# Designing a minibinder for an HPr phosphocarrier protein

The target is an HPr family phosphocarrier protein from Eubacteriales: MKEYTYQVKNELGMHARPAGMFVKLAKQSQSVIEIQKGDKKVNVSRLLAVMGMGIRQGDTITLTVDGPDEEQVFPEVQKVCDEIL

The starting binder has 93 residues: QNPYSALERKKAKKAMLKLTRNQTIEWLYDKVEESEKASKKEKKEAKKLLKELSKATTVDSFVKVLRKINKKYKKKIGYDFDEDIKLFKKKYQ

Predicted structure:
């Protein structure tokens, strides 16, 4: 299992573009990808759940990748955070 | 709980519904526009349903319209909202 803690920089927060990118990664992966903010934890394959978390600029989130291809998938998850969030 | 706390939670749920609805519309609009499987006529019809979705102010109305869109377009946009709708209703009802 890989874990990445990130402070959201984008003023739009977890809007449709980054949410859709995480959904795409989850669909292409054999790993479970989850986002946690405080007590809220969701599987990123669920588009409405991800967008409904209320993740905003300045929020700290934790992404986890757990599965047989996690080593290949984890850098792509970090890239979405670093380049889009 | 006091009346202000209950009112603030109701306002927060309504604001989150509006945010989730607007983001879902944005995502769907992009998916419909980029779809190679949908005809120009089907894209125009999908946009009419997205306008109807934009008017949804309750969980029930949002789910009702989203189900219509999902039934007709899930294969053309490559995403099925059935499980999302079940989880969404459970969270907000």
């Amino acid at each position: 299992m890989k874990e990445y803690t990130y402070q959201v920089k984008n003023e739009l927060g977890m809007h449709a573009r980054p949410a859709g990118m995480f959904v795409k990664l989850a669909k292409q992966s054999q790993s479970v990808i989850e986002i946690q903010k405080g007590d809220k934890k969701v599987n990123v394959s669920r588009l409405l759940a991800v967008m409904g978390m209320g993740i905003r600029q300045g929020d700290t989130i934790t992404l986890t990748v757990d599965g047989p291809d996690e080593e290949q998938v984890f850098p792509e998850v970090q890239k979405v955070c670093d380049e889009i969030l | 709980q006091n009346p202000y706390s209950a009112l603030e939670r109701k306002k927060a749920k309504k604001a989150m519904l509006k945010l989730t609805r607007n983001q879902t519309i944005e995502w769907l609009y992009d998916k419909v526009e980029e779809s190679e499987k949908a005809s120009k006529k089907e894209k125009k019809e999908a946009k009419k349903l997205l306008k109807e979705l934009s008017k949804a102010t309750t969980v029930d109305s949002f789910v009702k319209v989203l189900r219509k869109i999902n039934k007709k377009y899930k294969k053309k946009i490559g995403y099925d909202f059935d499980e999302d709708i079940k989880l969404f209703k459970k969270k907000y009802q």

The target site combines hydrophobic helical residues (Ala16, Val23, Leu47, Leu48, Met51) with polar His15 and positively charged Lys27 and Arg46. All structures and outcomes here are computed, and none has been confirmed by experiment. Every edit is made in the binder, on the best design so far, called the current lead.

## Gln23 to Leu, Leu87 to Glu

Gln23 touches target His15 and Met51 and hydrogen-bonds to Ala16's backbone, while Leu87 meets target Arg46. What if polar and hydrophobic character trade places?

The mutant is predicted to boost binding and becomes the current lead. Leu23 keeps the packing without the hydrogen bond, and Glu87 takes over from binder Asp84 in a salt bridge to Arg46. Either edit could be responsible.

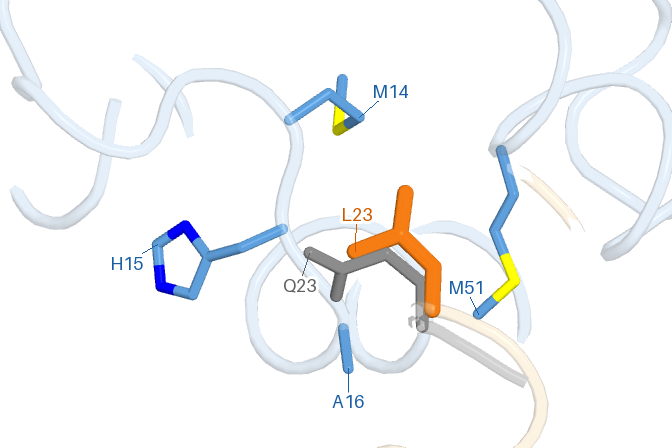
Gln23 to Leu near target His15 and Met51, with the old side chain gray, the new orange and target residues blue. The close-ups each come from a single predicted structure, whose polar contacts are dashed; some don't hold up in repeat predictions, and the text doesn't count them.

## Leu23 to Arg, Tyr79 to Leu

Leu23 rests against target His15 and Met51. Tyr79, in a loop, contacts target Val23 and Leu47 and hydrogen-bonds to the Ser45 and Leu47 backbones. Can arginine and leucine substitute?

Predicted binding diminishes sharply. Arg23 adds hydrogen bonds to the target backbone, but Leu79 trades tyrosine's contacts for target Lys27, probably a costly exchange.

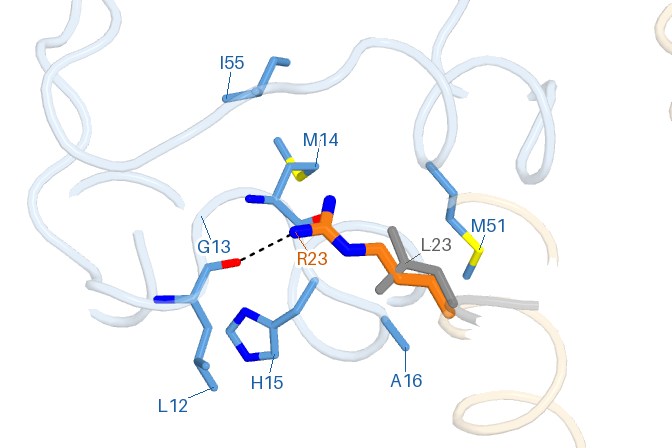
Leu23 to Arg near target Leu12, Met14 and His15.

## Leu19 to Met, Leu23 to Ile, Glu26 to Leu

Along helix 1, Leu19 grazes target Met51 and Gly54, Leu23 meets His15 and Met51, and Glu26 touches Ala16. How does this hydrophobic trio fare?

It is predicted to diminish binding greatly. Branched Ile23 shifts from His15 to Ala16 while the other two make little contact, suggesting a poorer fit.

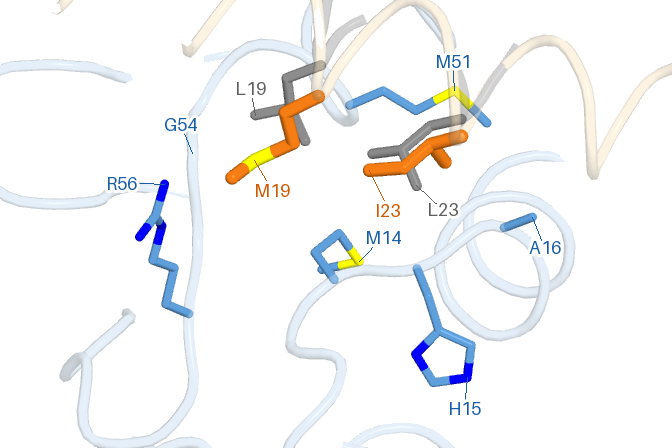
Leu23 to Ile and Leu19 to Met near target His15, Ala16 and Met51.

## Met16 to Ser, Phe62 to Pro, Glu87 to Gln

These residues contact target Gly52, Leu48 and Arg46, respectively. What follows from removing bulk and charge?

Modelled binding diminishes steeply, and the binder cannot be placed reliably. Proline may disrupt helix 3, and glutamine cannot form a salt bridge.

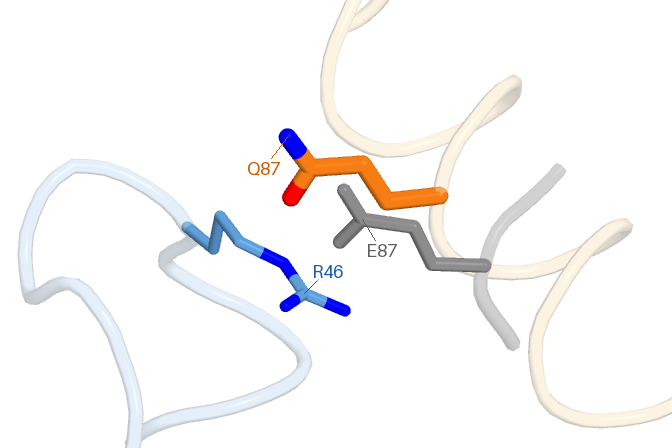
Glu87 to Gln beside target Arg46.

## Tyr79 to Asn, Ile85 to Val, Glu87 to Arg

Tyr79 lies against target Val23 and Leu47, Ile85 skims Leu48, and Glu87 pairs with Arg46. Do smaller side chains and a reversed charge suit them?

The edits are predicted to diminish binding severely, leaving the complex uncertain. Lost ring packing and repulsion from Arg46 are plausible causes.

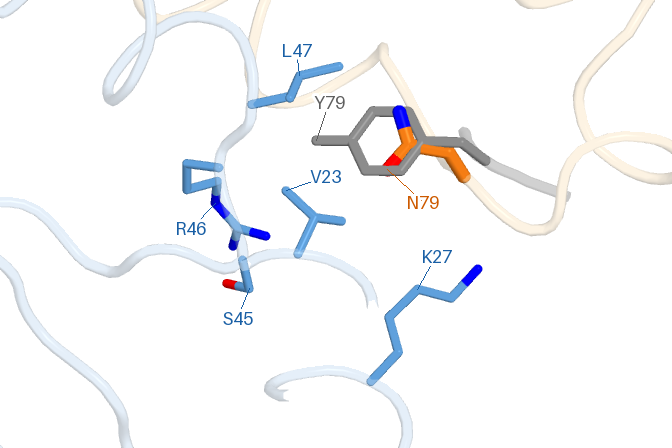
Tyr79 to Asn, laid onto the earlier pose, near target Val23 and Leu47.

## Asp84 to Phe, Tyr92 to Leu

In helix 4, Asp84 hydrogen-bonds to the backbone of target Leu47 and Leu48, while Tyr92 grazes Gly52. Would hydrophobic replacements serve?

Expected binding diminishes greatly, with no dependable bound arrangement. Phenylalanine cannot reproduce aspartate's hydrogen bonds and may crowd the site.

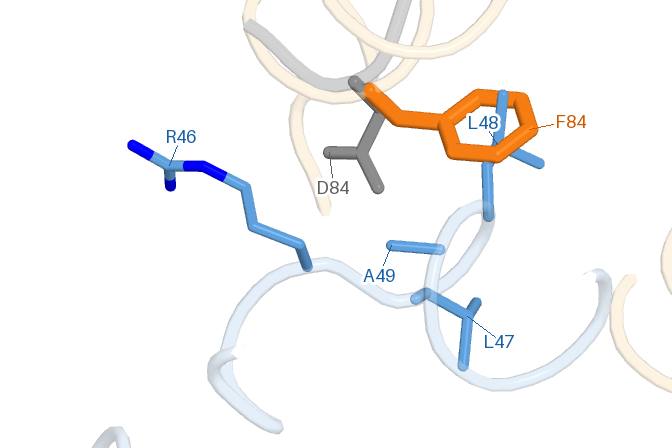
Asp84 to Phe, laid onto the earlier pose, near target Leu47 and Leu48.

## Leu23 to Tyr, Asp84 to Ser, Phe88 to Met

Leu23 touches target His15 and Met51, and both Asp84 and Phe88 meet target Leu48. What does resizing all three do?

It is predicted to diminish binding sharply and leaves the binder's position unclear. Serine may be too short to reach the target backbone, or tyrosine too large.

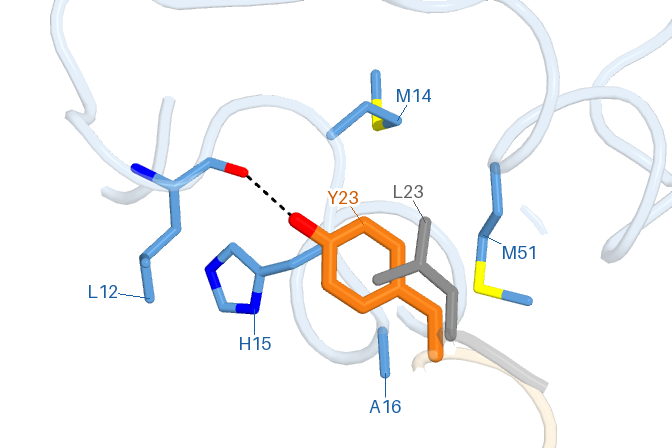
Leu23 to Tyr near target His15 and Met51.

## Thr24 to Tyr, Ile85 to Val

Thr24 sits against target Leu48, which Ile85 only brushes. How do a ring and a shorter chain compare?

Computed binding diminishes heavily, without a trustworthy complex. Crowding by tyrosine seems likelier than harm from trimming Ile85.

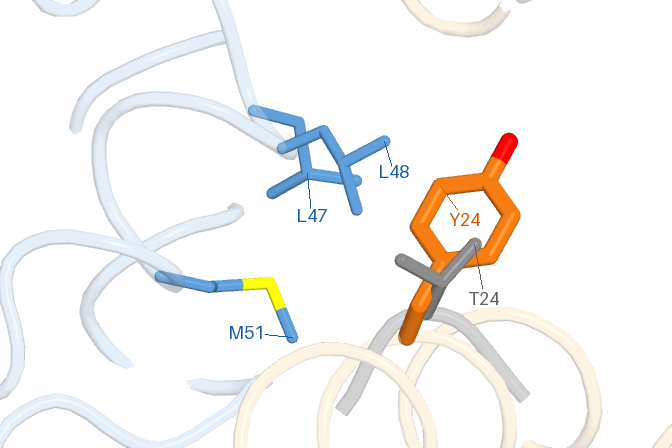
Thr24 to Tyr near target Leu47, Leu48 and Met51.

## Thr24 to Asn, Tyr79 to Phe, Phe81 to Met

Thr24 contacts target Leu48, Tyr79 bonds to the target backbone, and Phe81 spans Leu47 and Leu48. Are chemically similar residues interchangeable here?

Together they are predicted to diminish binding greatly, and no clear placement emerges. Losing tyrosine's hydroxyl may matter, as may losing Phe81's flat ring.

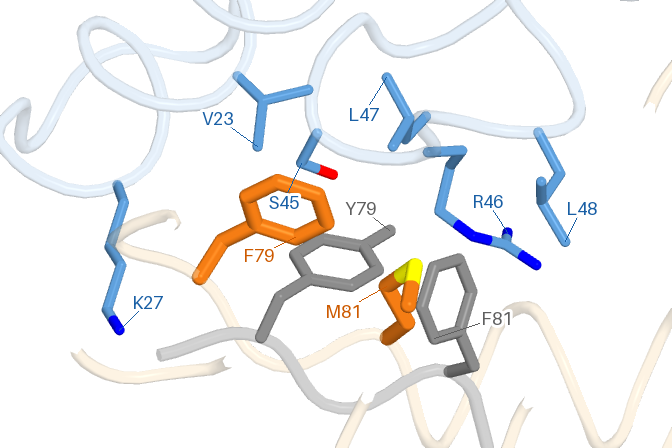
Tyr79 to Phe and Phe81 to Met near target Ser45, Leu47 and Leu48.

## Leu23 to Phe, Glu87 to Asp

Leu23 meets target His15 and Met51, and Glu87 pairs with target Arg46. What about a larger hydrophobe and a shorter acid?

Predicted binding diminishes. Phe23 adds target Met14 and Asp87 keeps the salt bridge, but binder Trp27 loses Met51, and binder Phe62 and Leu66 lose target Leu48. That looser packing may explain the decline.

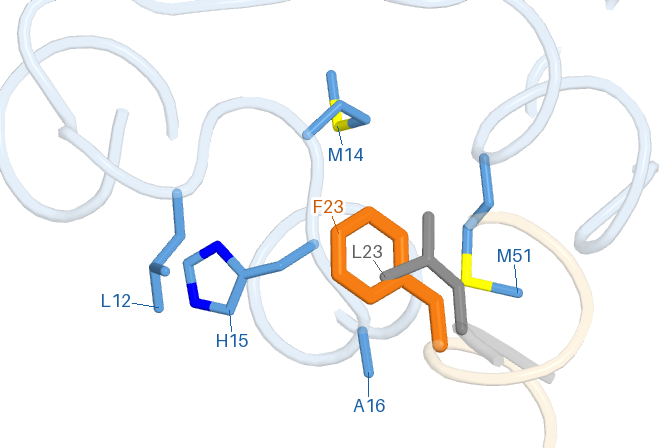
Leu23 to Phe near target Met14, His15 and Met51.

## Thr20 to Ile, Glu42 to Asp, Gly78 to Asp

Thr20 in helix 1 touches target Leu48, Glu42 in helix 2 has no lasting contact, and loop residue Gly78 grazes target Lys27. What do isoleucine and two aspartates bring?

They are predicted to boost binding, and this mutant becomes the current lead. Ile20 reaches target Leu48, Met51 and Gly52, while Asp78's backbone hydrogen-bonds to Lys27. Broader hydrophobic cover and an acid near lysine may both contribute.

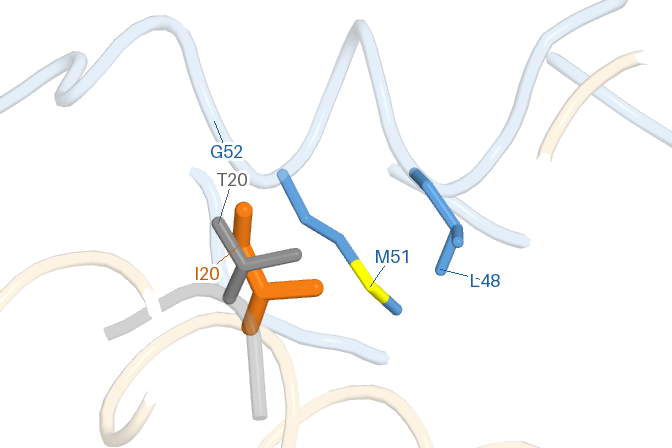
Thr20 to Ile near target Leu48, Met51 and Gly52.

## Glu26 to Val, Val32 to Met, Phe88 to Met

Glu26 rests on target Ala16, Phe88 rests on target Leu48, and Val32 has no regular target partner. How do valine and two methionines fare?

The mutant is predicted to boost binding and takes over as the current lead. Val26 and Met88 keep the same partners, while binder Asp84 loses its bond to target Leu47. Valine may suit nonpolar Ala16, but the contacts do not explain the gain.

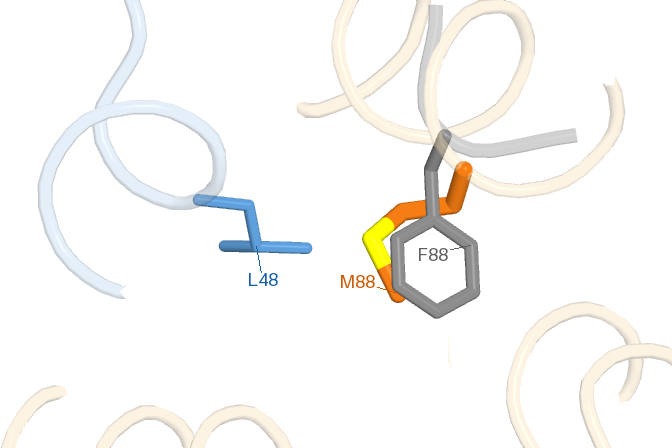
Phe88 to Met beside target Leu48.

## Tyr79 to Asp, Asp84 to Ser

Both residues hydrogen-bond to the target backbone, Tyr79 at Ser45 and Leu47, and Asp84 at Leu48. Can shorter polar groups stand in?

Modelled binding diminishes drastically, and the bound geometry is uncertain. The replacements probably lack the necessary reach.

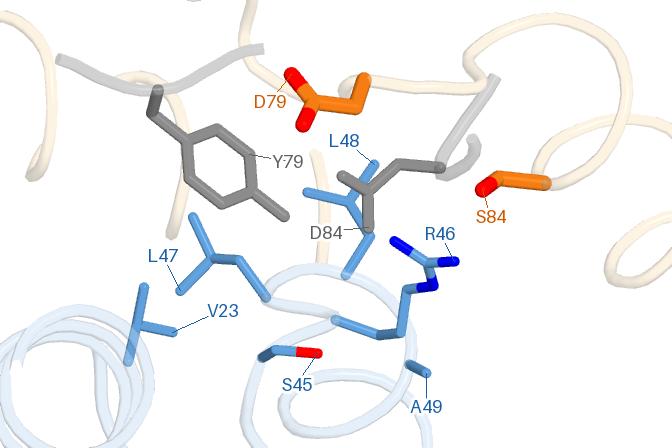
Tyr79 to Asp and Asp84 to Ser, laid onto the earlier pose, near target Ser45, Leu47 and Leu48.

## Ile20 to Val, Leu23 to Met, Met88 to Tyr

Together these residues cover target His15, Leu48, Met51 and Gly52. What does reshaping that cover do?

It is predicted to diminish binding. Met23 and Tyr88 retain their partners, but Val20 keeps only Met51, pointing to its smaller size as a possible cause.

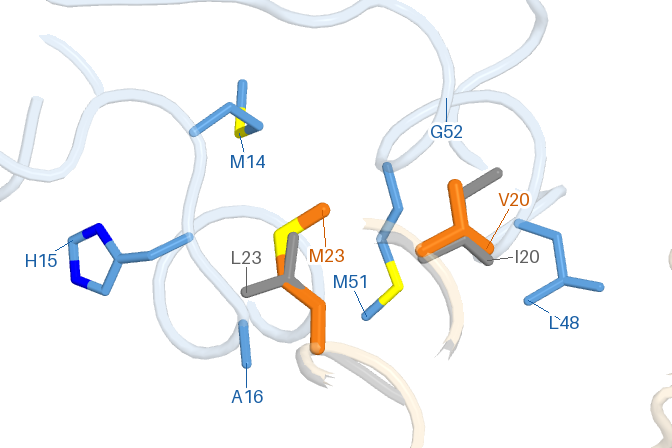
Leu23 to Met and Ile20 to Val near target His15, Leu48 and Met51.

## Leu23 to Gln, Trp27 to Phe, Tyr79 to Phe

Leu23 and Trp27 share target Met51, while Trp27 and Tyr79 share target Leu47. What happens with glutamine restored and two phenylalanines?

Expected binding diminishes sharply. Gln23 regains its bond to target Ala16, but Phe27 loses Met51 and Phe79 lacks tyrosine's hydrogen bonds, losses that likely outweigh it.

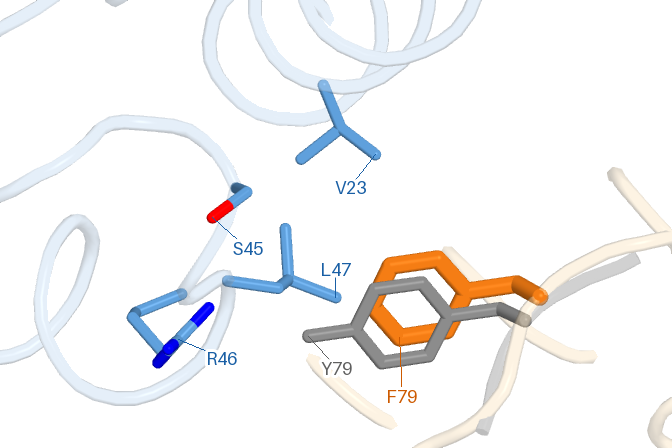
Tyr79 to Phe near target Val23, Ser45 and Leu47.

## Phe81 to Ile, Met88 to Phe, Lys91 to Thr

Phe81 spans target Leu47 and Leu48, Met88 touches Leu48, and Lys91 lies near like-charged target Lys40. What does repacking while removing that charge do?

The combination is predicted to diminish binding greatly. Ile81 misses Leu47, and binder Asp84 loses its bond to Leu48, apparently overriding any relief from repulsion.

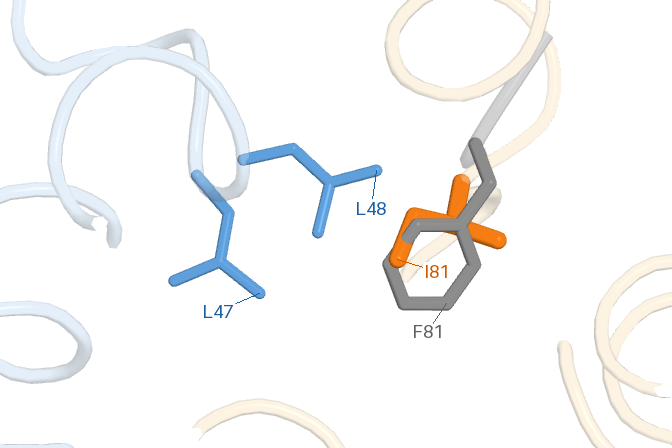
Phe81 to Ile near target Leu47 and Leu48.

## Phe62 to Leu, Phe81 to Gly

Both rings press against target Leu48, and Phe81 also meets Leu47. Will smaller residues do?

Computed binding diminishes steeply, with no reliable placement. Glycine probably leaves a cavity and may destabilize helix 4.

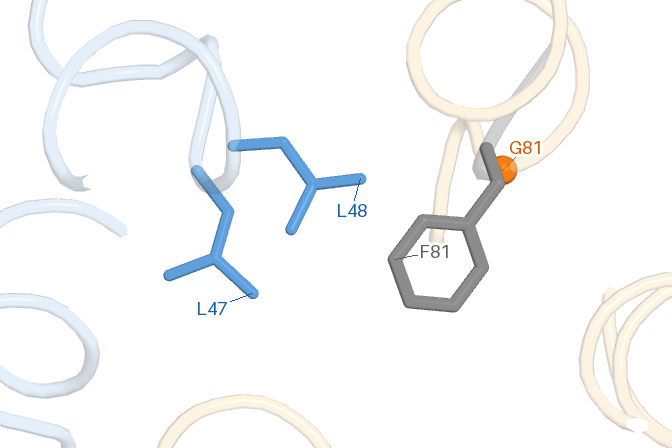
Phe81 to Gly near target Leu47 and Leu48.

## Leu19 to Lys, Thr24 to Ser, Glu83 to Leu

Leu19 and Thr24 brush target Met51, Thr24 also skims Leu48, and Glu83 touches target Arg46. How does the interface respond?

Predicted binding is essentially unchanged, so the current lead stays. The replacements make little or no contact, suggesting these positions contribute little.

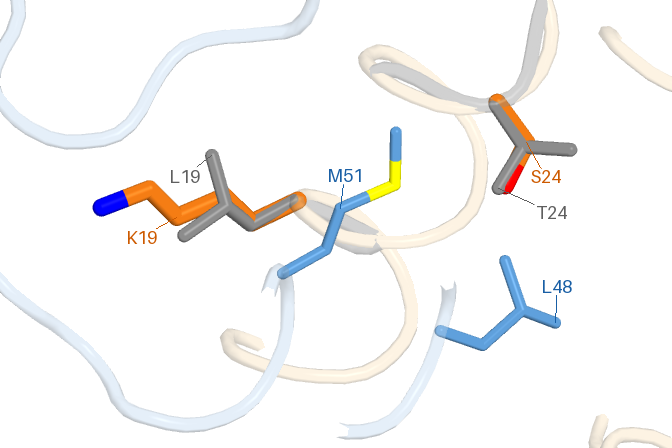
Thr24 to Ser and Leu19 to Lys near target Leu48 and Met51.

## The resulting design

The best design carries Thr20 to Ile, Gln23 to Leu, Glu26 to Val, Val32 to Met, Glu42 to Asp, Gly78 to Asp, Leu87 to Glu and Phe88 to Met. Together, these edits are predicted to boost binding greatly over the start.

Its sequence is: QNPYSALERKKAKKAMLKLIRNLTIVWLYDKMEESEKASKKDKKEAKKLLKELSKATTVDSFVKVLRKINKKYKKKIDYDFDEDIKEMKKKYQ

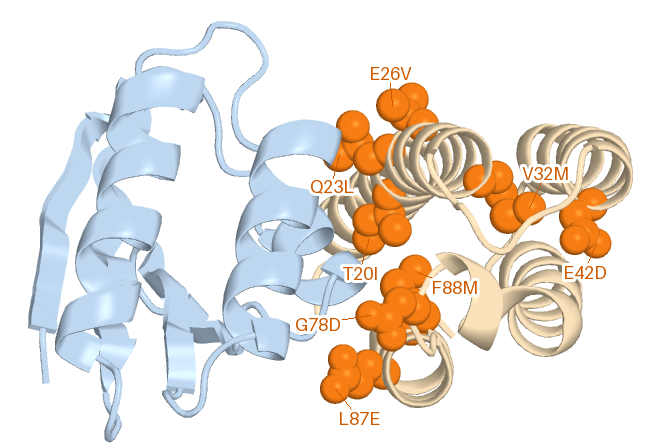
The final complex, with the target pale blue, the binder pale orange and changed side chains as orange spheres.

## What this target wants

The predictions favor close hydrophobic cover of target Leu47, Leu48 and Met51, using aliphatic side chains at binder Ile20 and Leu23, rings at Trp27, Phe62 and Phe81, and flexible Met88. They also favor binder Tyr79 and Asp84 for hydrogen bonds to the target backbone, and the acids Asp78 and Glu87 for salt bridges with target Lys27 and Arg46.

Because the edits come in groups, individual roles remain inferences. Still, the predictions argue against replacing binder Tyr79 or Asp84, shrinking Ile20 or Phe81, placing rings at positions 23 or 24, or removing the negative charge at 87.